Side-chain swaps in an antibody Fv against a fish Ly-9-like protein

The surface this antibody covers is a set of beta strands and neighboring loops on T-lymphocyte surface antigen Ly-9-like, from Perciformes (the sequence may be a single domain). It mixes greasy leucine and isoleucine side chains with a tyrosine, asparagines, glutamates and an arginine. Nothing here has been assayed, so all structures and effects on binding are model predictions.

Target: MEKLTGFLLLLAALNFALAQDEVTPTYFKDGGELTLDVRPPPPEPLYNILWIINGNLVAEWIKDQVTGSVLVPLTYYRPFNGRTTLDVTTGRLVINNMTKADMGLYSVEVNNKVQNERYNAVLMKEVPQPEVVAPETCSPALDNCTLTCDADTTDAGPVTYSWKMGDGEWKESGKEMTITCRIKNPVSEKESTP

Starting Fv: VH: QVQLQESGPGLVKPSETLSLTCAVSGYSISGGYNLGWIRQPPGKGLEWIGSIYNGRITRYNPSLKSRVTISVDTSKNQFSLKLSSVTAADTAVYYCAGGRGFVFRYENWGQGTLVTVSS VL: QSVLTQPPSVSAAPGQKVTISCSGSSSNTEFMNFSWYQQLPGTAPKLLIYDDDERPSGIPDRFSGSKSGTSATLGITGLQTGDEADYYCGTTDDDSTKVFGGGTKLEIK

In silico complex, binder last:
Amino acid sequence: MEKLTGFLLLLAALNFALAQDEVTPTYFKDGGELTLDVRPPPPEPLYNILWIINGNLVAEWIKDQVTGSVLVPLTYYRPFNGRTTLDVTTGRLVINNMTKADMGLYSVEVNNKVQNERYNAVLMKEVPQPEVVAPETCSPALDNCTLTCDADTTDAGPVTYSWKMGDGEWKESGKEMTITCRIKNPVSEKESTP
Amino acid sequence: QVQLQESGPGLVKPSETLSLTCAVSGYSISGGYNLGWIRQPPGKGLEWIGSIYNGRITRYNPSLKSRVTISVDTSKNQFSLKLSSVTAADTAVYYCAGGRGFVFRYENWGQGTLVTVSS
Amino acid sequence: QSVLTQPPSVSAAPGQKVTISCSGSSSNTEFMNFSWYQQLPGTAPKLLIYDDDERPSGIPDRFSGSKSGTSATLGITGLQTGDEADYYCGTTDDDSTKVFGGGTKLEIK
């Protein structure tokens, strides 16, 4: 075994195993929106909420549980101020205009308890516009012509491919007629033009 | 009424670790409270050492960061300072201080404790 | 690392007004929020001003603060002999590091 390669893979696996019991991959597109919920919903009304990314505050709100007085008003921290909303009744966090710099491990504390579910926010490219292409040797007179759903899916994977004829359901293969393909990833889908 | 009180040895030998504890009463460390350590060498000004907000988020003075650790004991509502590899330059009055919110607003201070680094 | 510069001392007579300056480097942004602390001889510091110009409860209005760019000023009117102390400005830099000025000794003559 490559000792260095195995060591790096072990460190990655240990990081997964030691990080948290429930790390949920969460994808966003550049400039897109990220919505994170408190899961499971807490059984009691919220009196404090702190959202954290990579050890840094995103947003917080803290009340005194006994008196109900606001100890820390709803506050958003750089670089999330101006593009983030926290719902103090549900704990839902919404961040707009997401960038590569906003990637990382998001966690939340509610009512002084760190929640088990954490979110790994990962930037994913939108799938490109696909084109249905045929080899130069294909012509209307040929019975056997293989069509390709052509797209550069670099950094947009994993992707899935589908085909449909006209306005019908998506199916695999078919002879001539209007044929459309679709490429899809978790954050986007695009169809070719007929 | 919030009160803070430092405790720990007043004499530390060179190269050893300075260790102090601050007891907080009248306010929960986990209630959005920013706790800090500040020191003052005799006859000199105040130097911020570091802080811990809400018992979880630490910040350290970059000039001391390699030698400083701030930690909490939430069950005792206390936080602590450890400063390793001390020299005579670390002789100072050490204060703990605190205030509400993640801001520079130290509303409450301990009385301070002199720590002397000497053989 | 930010540096805050204060005059080493100022003096004034009882009943008069004094100002104490605190100057930050140009690398600190105009968004720095200043605080001011009074340290009477042999005692712990006491917060006088936070967020540039806010007074905590119990601080009389003869203490005032202001900010211009990366500089701050503490104003004290109606000087009393009990105001003789060291005065420190403080701010937070871009890395959330707290920084104190070198201090200003106020003498009442």
């Amino acid at each position: 075994m490559e000792k260095l390669t195995g060591f790096l893979l072990l460190l990655a696996a240990l990081n997964f195993a030691l990080a948290q019991d429930e790390v949920t991959p969460t994808y966003f597109k550049d400039g897109g929106e990220l919505t994170l919920d408190v899961r499971p919903p807490p059984p009691e009304p919220l009196y404090n909420i702190l959202w954290i990314i990579n050890g840094n505050l995103v947003a917080e709100w803290i009340k005194d549980q006994v008196t109900g007085s606001v100890l820390v008003p709803l506050t958003y921290y750089r670089p999330f101020n101006g593009r983030t909303t926290l719902d103090v009744t549900t704990g839902r966090l919404v961040i707009n205009n997401m960038t590569k710099a906003d990637m990382g491990l998001y966690s939340v504390e509610v009512n002084n308890k760190v929640q088990n579910e954490r979110y790994n926010a990962v930037l994913m490219k939108e799938v490109p516009q696909p084109e249905v292409v045929a080899p130069e040797t294909c012509s209307p007179a040929l019975d056997n012509c293989t069509l390709t759903c052509d797209a550069d899916t670099t950094d947009a994977g994993p992707v899935t491919y589908s085909w449909k004829m006209g306005d019908g359901e998506w199916k695999e293969s078919g002879k001539e007629m209007t044929i459309t393909c679709r490429i899809k990833n978790p954050v986007s889908e695009k169809e070719s033009t007929p | 009424q919030v009160q803070l009180q430092e405790s720990g040895p007043g004499l530390v030998k060179p190269s050893e670790t300075l260790s102090l504890t601050c007891a907080v009463s009248g306010y929960s460390i986990s209630g959005g409270y920013n706790l800090g350590w500040i020191r003052q060498p005799p006859g000199k000004g105040l130097e911020w050492i570091g802080s811990i907000y809400n018992g979880r988020i630490t910040r350290y003075n970059p000039s001391l960061k390699s030698r400083v650790t701030i930690s909490v004991d939430t069950s005792k509502n206390q936080f602590s300072l450890k400063l390793s590899s001390v020299t005579a330059a670390d002789t100072a009055v050490y204060y703990c201080a605190g205030g509400r919110g993640f801001v520079f607003r130290y509303e409450n201070w301990g009385q301070g404790t002199l720590v002397t680094v000497s053989s | 690392q930010s540096v805050l510069t204060q005059p080493p001392s100022v003096s004034a007579a009882p009943g008069q007004k004094v100002t104490i300056s605190c100057s930050g480097s140009s690398s600190n942004t105009e968004f720095m929020n200043f605080s001011w602390y009074q340290q009477l001889p042999g005692t712990a510091p006491k917060l006088l001003i936070y967020d540039d110009d806010e007074r905590p409860s119990g601080i009389p209005d003869r203490f005032s603060g202001s900010k211009s760019g990366t500089s701050a000023t503490l104003g004290i009117t109606g000087l009393q002999t009990g105001d003789e102390a060291d005065y420190y400005c403080g701010t937070t830099d871009d890395d959330s590091t707290k920084v104190f000025g070198g201090g200003t000794k106020l003498e009442i003559k």

Numbering is sequential along each chain. Binder residues carry VH or VL, and residues without a chain label are the target's.

At the start, CDR-H2 supplies much of the interface. VH Tyr53 lies against Leu57 and Glu60 and hydrogen-bonds to the latter, VH Arg56 forms a salt bridge with Glu109, VH Ile57 rests on Leu57, and VH Arg59 hydrogen-bonds to Asn56. From CDR-H3, VH Phe102 contacts Leu57 and Tyr77. Each candidate is made from the best design so far, initially this one, and compared with it.

The first candidate, VH F102L + VL F31Y, ranks worse. The model cannot place it reliably on the target, so there are no new contacts to read. Leucine may cover Leu57 and Tyr77 less well than a flat phenyl ring, but the hydroxyl added at VL 31 in CDR-L1, which only grazed Arg78, could also contribute.

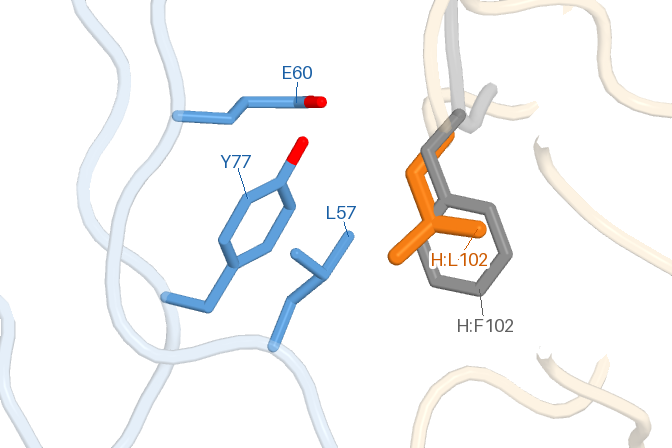
VH F102L near Leu57, Glu60 and Tyr77, with the old side chain gray, the new one orange and target residues blue. These views use one predicted model apiece and draw its polar contacts as dashes; some don't hold up in repeat predictions, and the text doesn't count them.

VH Y53W + VH I57F is disfavored by the calculation, again without a dependable binding geometry. Both original residues touch Leu57, and both replacements are bulkier. Crowding is a plausible cause, as is losing the tyrosine hydroxyl, the likely hydrogen-bond donor to Glu60.

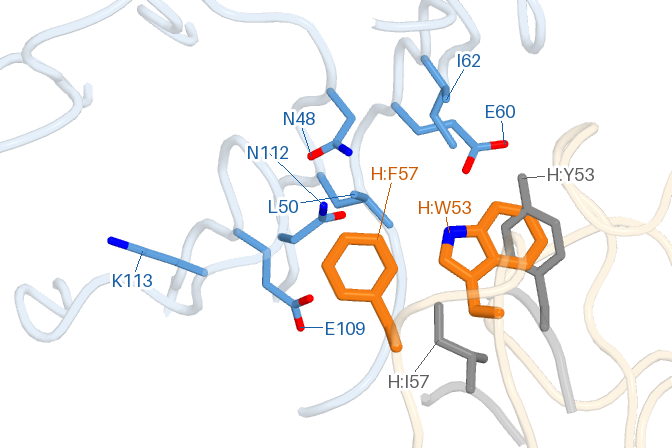
VH Y53W + VH I57F with nearby target residues, including Leu50, Glu60, Ile62 and Glu109.

VH Y53N + VH R59G is a poorer predicted binder, and its placement is uncertain. Asparagine can donate hydrogen bonds but lacks the reach and ring surface that tyrosine offers Glu60 and Leu57. Glycine has no side chain to replace the arginine's bond to Asn56, so either swap could account for the drop.

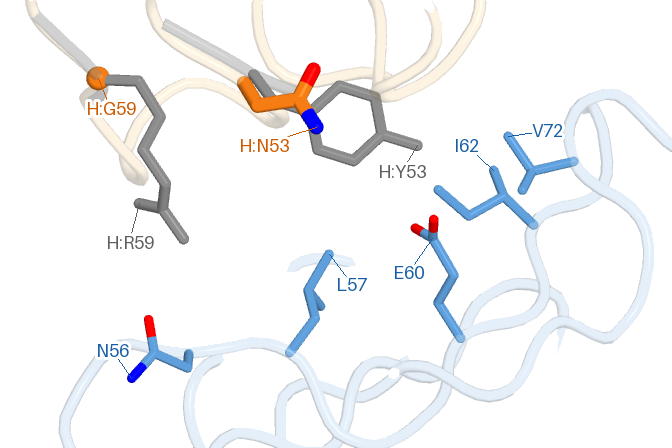
VH Y53N + VH R59G laid onto the earlier design's pose, near Asn56, Leu57 and Glu60.

VH Y53K + VH F102L is predicted to weaken binding. Lysine might look like a natural partner for Glu60, yet no trustworthy complex emerges. The pair removes both aromatic rings from Leu57, and a flexible charged chain is probably a poor substitute over that hydrophobic side chain.

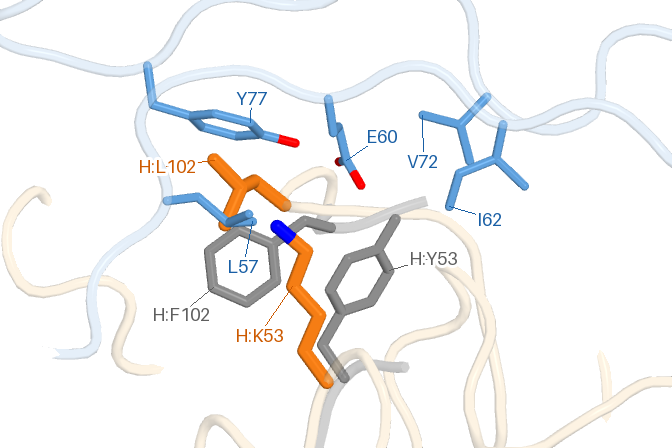
VH Y53K + VH F102L superposed on the earlier design's pose, beside Leu57, Glu60 and Tyr77.

VH R56F + VH F102M ranks about the same. VH Met102 keeps the contacts with Leu57 and Tyr77, perhaps because its long, pliable chain can follow the surface the ring covered. VH Phe56 gives up the salt bridge and instead lies against Ile52 and Glu109. Nonpolar contact may be making up for the lost charge pair, but with no net gain the starting design stays.

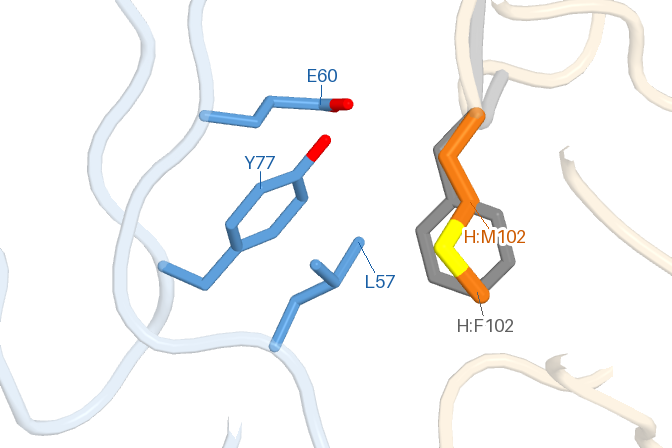
VH F102M alongside Leu57, Glu60 and Tyr77.

VH G32T + VH Y53N ranks worse, with no settled position on the target. VH Gly32, in CDR-H1, sits at the fringe of Ile62 and Val72, where a branched side chain could crowd the target or bend the loop. The shortening of VH Tyr53 may also be enough by itself.

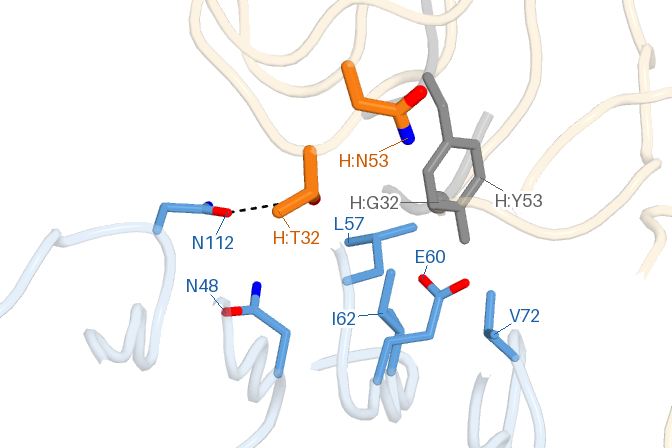
VH G32T + VH Y53N near Leu57, Glu60, Ile62 and Val72.

The calculation disfavors VH G32V + VH Y53H. Valine is a chemical match for Ile62 and Val72, and histidine retains a ring that can hydrogen-bond, but the model finds no convincing arrangement. Histidine may be too short to bridge Leu57 and Glu60, or valine may not fit where glycine did.

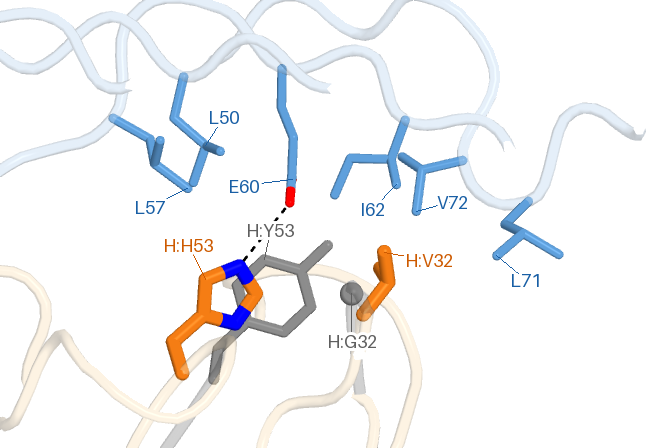
VH G32V + VH Y53H among Leu57, Glu60, Ile62 and Val72.

VH R59Y + VL M32D ranks far better and becomes the best design so far. VH Tyr59 hydrogen-bonds to the backbone of Gly55, replacing the arginine's bond to Asn56. VL Asp32 lightly touches Arg78, whereas the methionine had no consistent contact. The opposite charges suit each other, although no salt bridge is seen.

The changes spread beyond the swapped positions. VH Tyr53 now also reaches Leu50, the backbone of VH Phe102 hydrogen-bonds to Glu60, and VL Ser96 in CDR-L3 picks up Asn56, while VH Ile57 loses its close contact with Leu57. This suggests that the Fv seats itself a little differently, with the light chain more involved. Both swaps carry forward, and the credit cannot be divided between them.

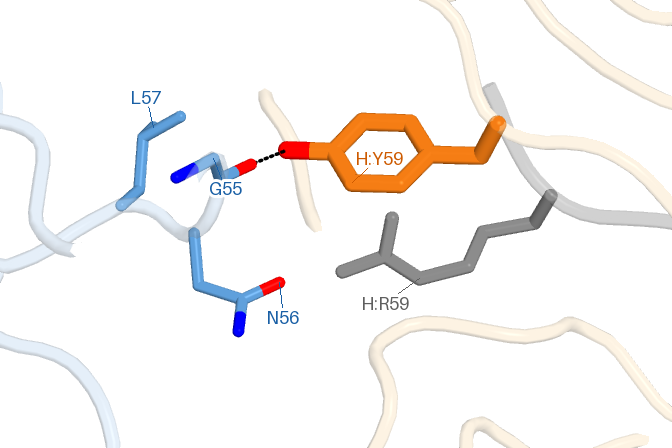
VH R59Y next to Gly55, Asn56 and Leu57.

VH Y53F + VH G101L is a far poorer predicted binder, and the model loses confidence in where it sits. Phenylalanine keeps a ring for Leu50 and Leu57 but has no hydroxyl for Glu60. Leucine adds bulk in CDR-H3, where glycine just skirted Glu60 and Val72. Together they may leave the glutamate hemmed in by nonpolar groups and short of partners.

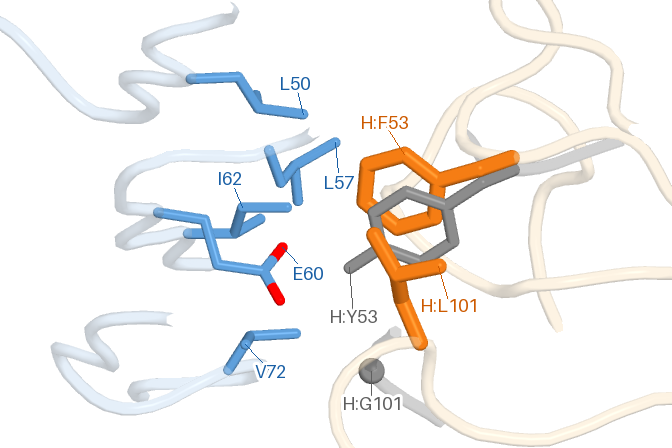
VH Y53F + VH G101L placed on the earlier design's pose, with Leu50, Leu57, Glu60 and Val72.

VL D32S + VL T92W is predicted to weaken binding. VL Ser32 still brushes Arg78 but carries no charge. In CDR-L3, VL Trp92 lies against Tyr77, where the threonine only grazed Arg78. Meanwhile the backbone bond from VH Phe102 to Glu60 disappears. The new aromatic contact apparently does not repay the losses, so a gain at the swapped residue is worth checking against the rest of the interface.

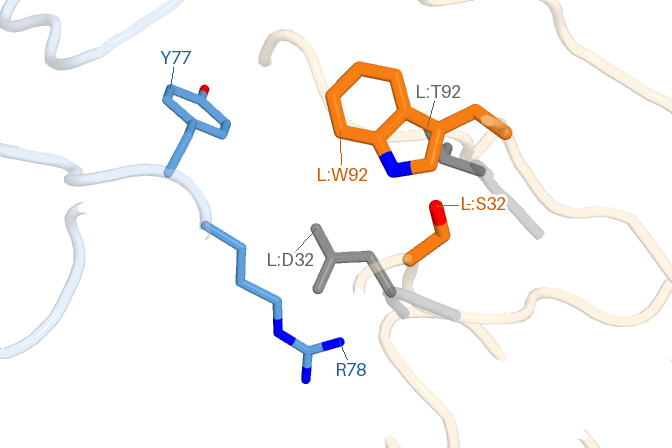
VL D32S + VL T92W beside Tyr77 and Arg78.

VH F102H + VL D32Q ranks far worse and yields no reliable complex. Histidine puts a smaller, polar ring where phenylalanine met Leu57 and Tyr77, and glutamine removes the negative charge near Arg78. Since methionine was tolerated at VH 102, the heavy-chain problem, if there is one, is more likely polarity than the loss of a phenyl ring as such.

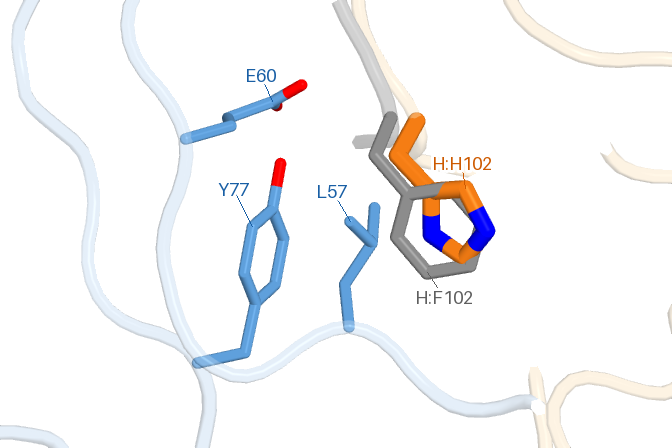
VH F102H with Leu57, Glu60 and Tyr77.

VH Y53K + VH F102D is strongly disfavored by the calculation, which cannot settle on a binding mode. Both rings over Leu57 give way to charged groups that are costly to bury. Aspartate also brings a negative charge close to Glu60, which could add repulsion.

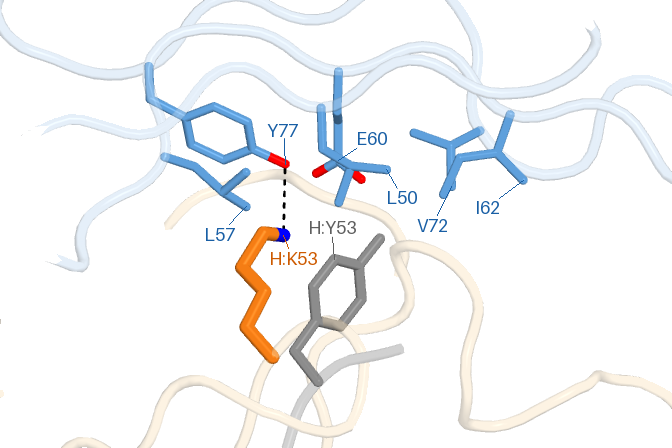
VH Y53K near Leu50, Leu57, Glu60 and Tyr77.

VH G31S + VH N54H is a better predicted binder and takes over as the best design so far. VH Asn54 was only loosely near Leu50, Ile62, Glu109 and Asn112. VH His54 rests against Leu50 and hydrogen-bonds to Glu109, a good use of a ring with both a flat face and polar nitrogens. VH Ser31 skims Ile62 and Leu71 just as the glycine did. The contacts point to histidine as the likelier contributor, but neither swap is tested alone, and both are kept.

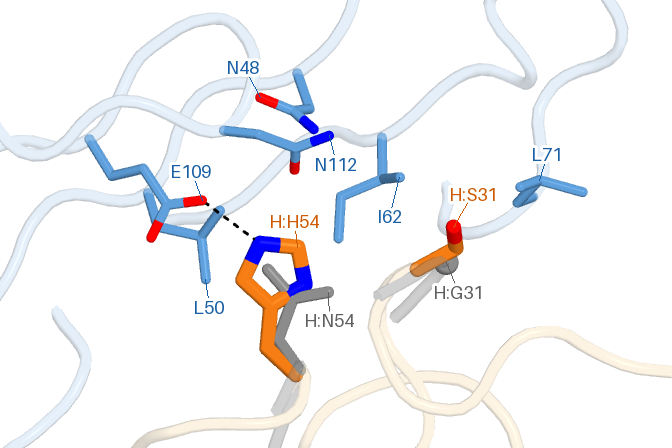
VH G31S + VH N54H with Leu50, Ile62, Leu71 and Glu109.

VH Y59I + VL F31L ranks worse. The isoleucine side chain cannot hydrogen-bond to the Gly55 backbone and makes only slight contact with Asn56. VL Leu31 stays at the edge of Arg78, much like the phenylalanine. The missing bond is the most visible explanation, and it fits the idea that tyrosine is useful at VH 59.

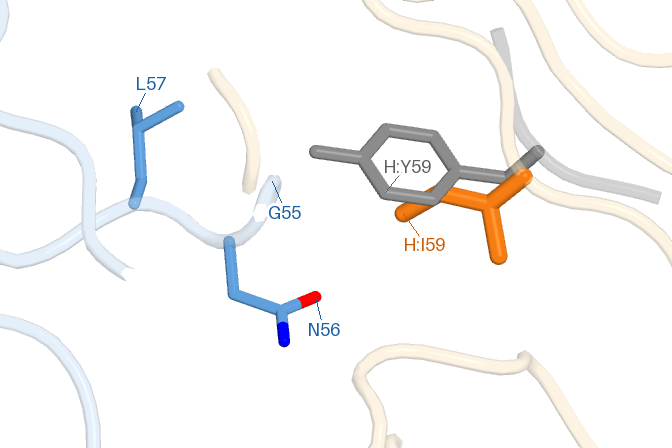
VH Y59I by Gly55, Asn56 and Leu57.

VH V103M + VL T92Y leaves predicted binding essentially unchanged. VH Met103 grazes Tyr77 as the valine did. VL Thr92 by now has a backbone hydrogen bond to Arg78, and the tyrosine keeps it while adding side-chain contact there. VL Asp32 also gains a salt bridge to Arg78. The contacts do not explain why these additions bring no benefit, and neither swap is carried forward.

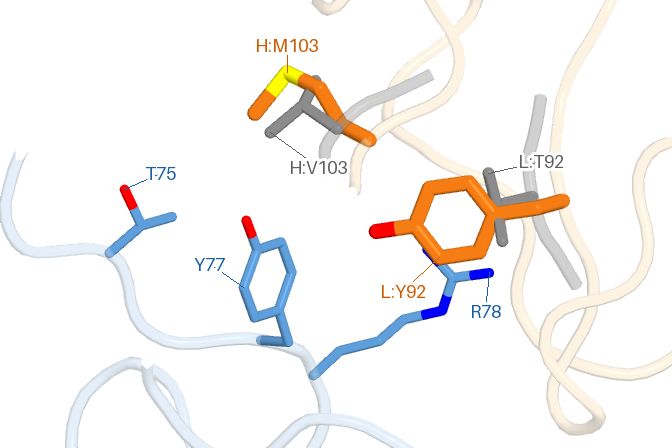
VH V103M + VL T92Y near Thr75, Tyr77 and Arg78.

VH R56F + VH I57N is predicted to weaken binding greatly. The arginine's salt bridge to Glu109 and its contact with Val114 are gone, and VH Phe56 only brushes Glu109. VH Asn57 makes no steady contact, where isoleucine lightly touched Ile52, Gly55 and Leu57. The same R56F was tolerated earlier, when the ring lay against Ile52 and VH Ile57 was intact. The difference may come from the polar neighbor or from the altered interface around it.

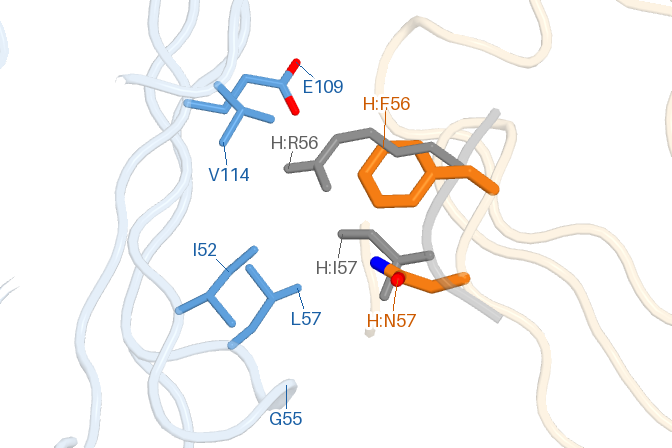
VH R56F + VH I57N with Ile52, Leu57, Glu109 and Val114.

VL E30S + VL D94H is disfavored by the calculation. VL Ser30 retains the glutamate's backbone hydrogen bond to Arg78 but loses its close packing there. VL His94 remains marginally in touch with Arg78 and no longer reaches Asn56. Both swaps remove a negative charge near the arginine, so weaker electrostatic attraction is a reasonable inference even though neither acid formed a salt bridge.

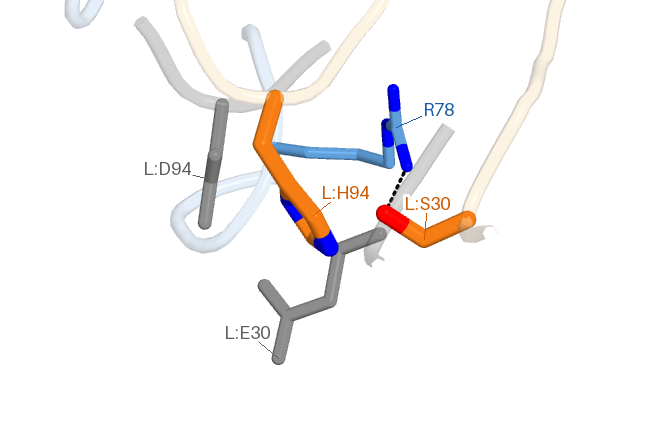
VL E30S + VL D94H around Arg78.

The best design overall carries VH G31S + VH N54H + VH R59Y + VL M32D. It ranks far better than the start, with moderate confidence in its modelled interface.

Final Fv: VH: QVQLQESGPGLVKPSETLSLTCAVSGYSISSGYNLGWIRQPPGKGLEWIGSIYHGRITYYNPSLKSRVTISVDTSKNQFSLKLSSVTAADTAVYYCAGGRGFVFRYENWGQGTLVTVSS VL: QSVLTQPPSVSAAPGQKVTISCSGSSSNTEFDNFSWYQQLPGTAPKLLIYDDDERPSGIPDRFSGSKSGTSATLGITGLQTGDEADYYCGTTDDDSTKVFGGGTKLEIK

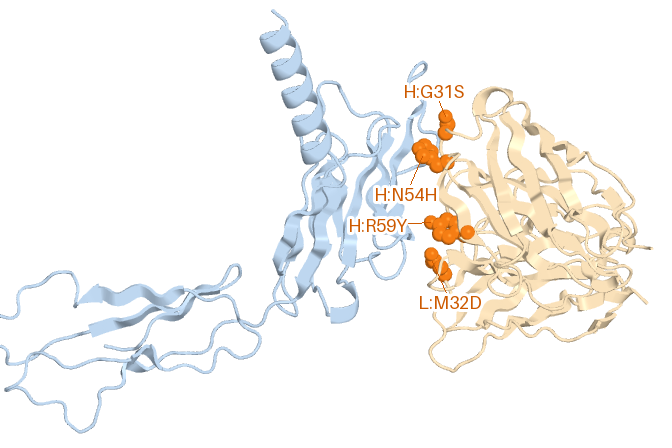
The whole final complex, with the target pale blue, the binder pale orange and side chains that differ from the start as orange spheres.

For this target, the predictions favor hydrophobic cover over Leu50, Leu57 and Tyr77, with hydrogen-bond partners for the glutamates beside them. VH 53 is best served by tyrosine, which packs against the leucines and bonds to Glu60. VH 102 suits phenylalanine, with methionine a possible alternative. The rest of CDR-H2 favors histidine at VH 54 for Leu50 and Glu109, arginine at VH 56 for Glu109 and Val114, and tyrosine at VH 59 for the Gly55 backbone. On the light chain, the model prefers acidic side chains at VL 30, 32 and 94 around Arg78, with backbone bonds to it from VL 30 and 92, and VL Ser96 bonding to Asn56.

The predictions argue against replacing VH Tyr53, putting leucine or polar groups at VH 102, enlarging VH Gly32 or VH Gly101, making VH 57 polar, and stripping negative charge from around Arg78. Because every swap was made as part of a pair, these preferences are firmer as an overall pattern than at any one position.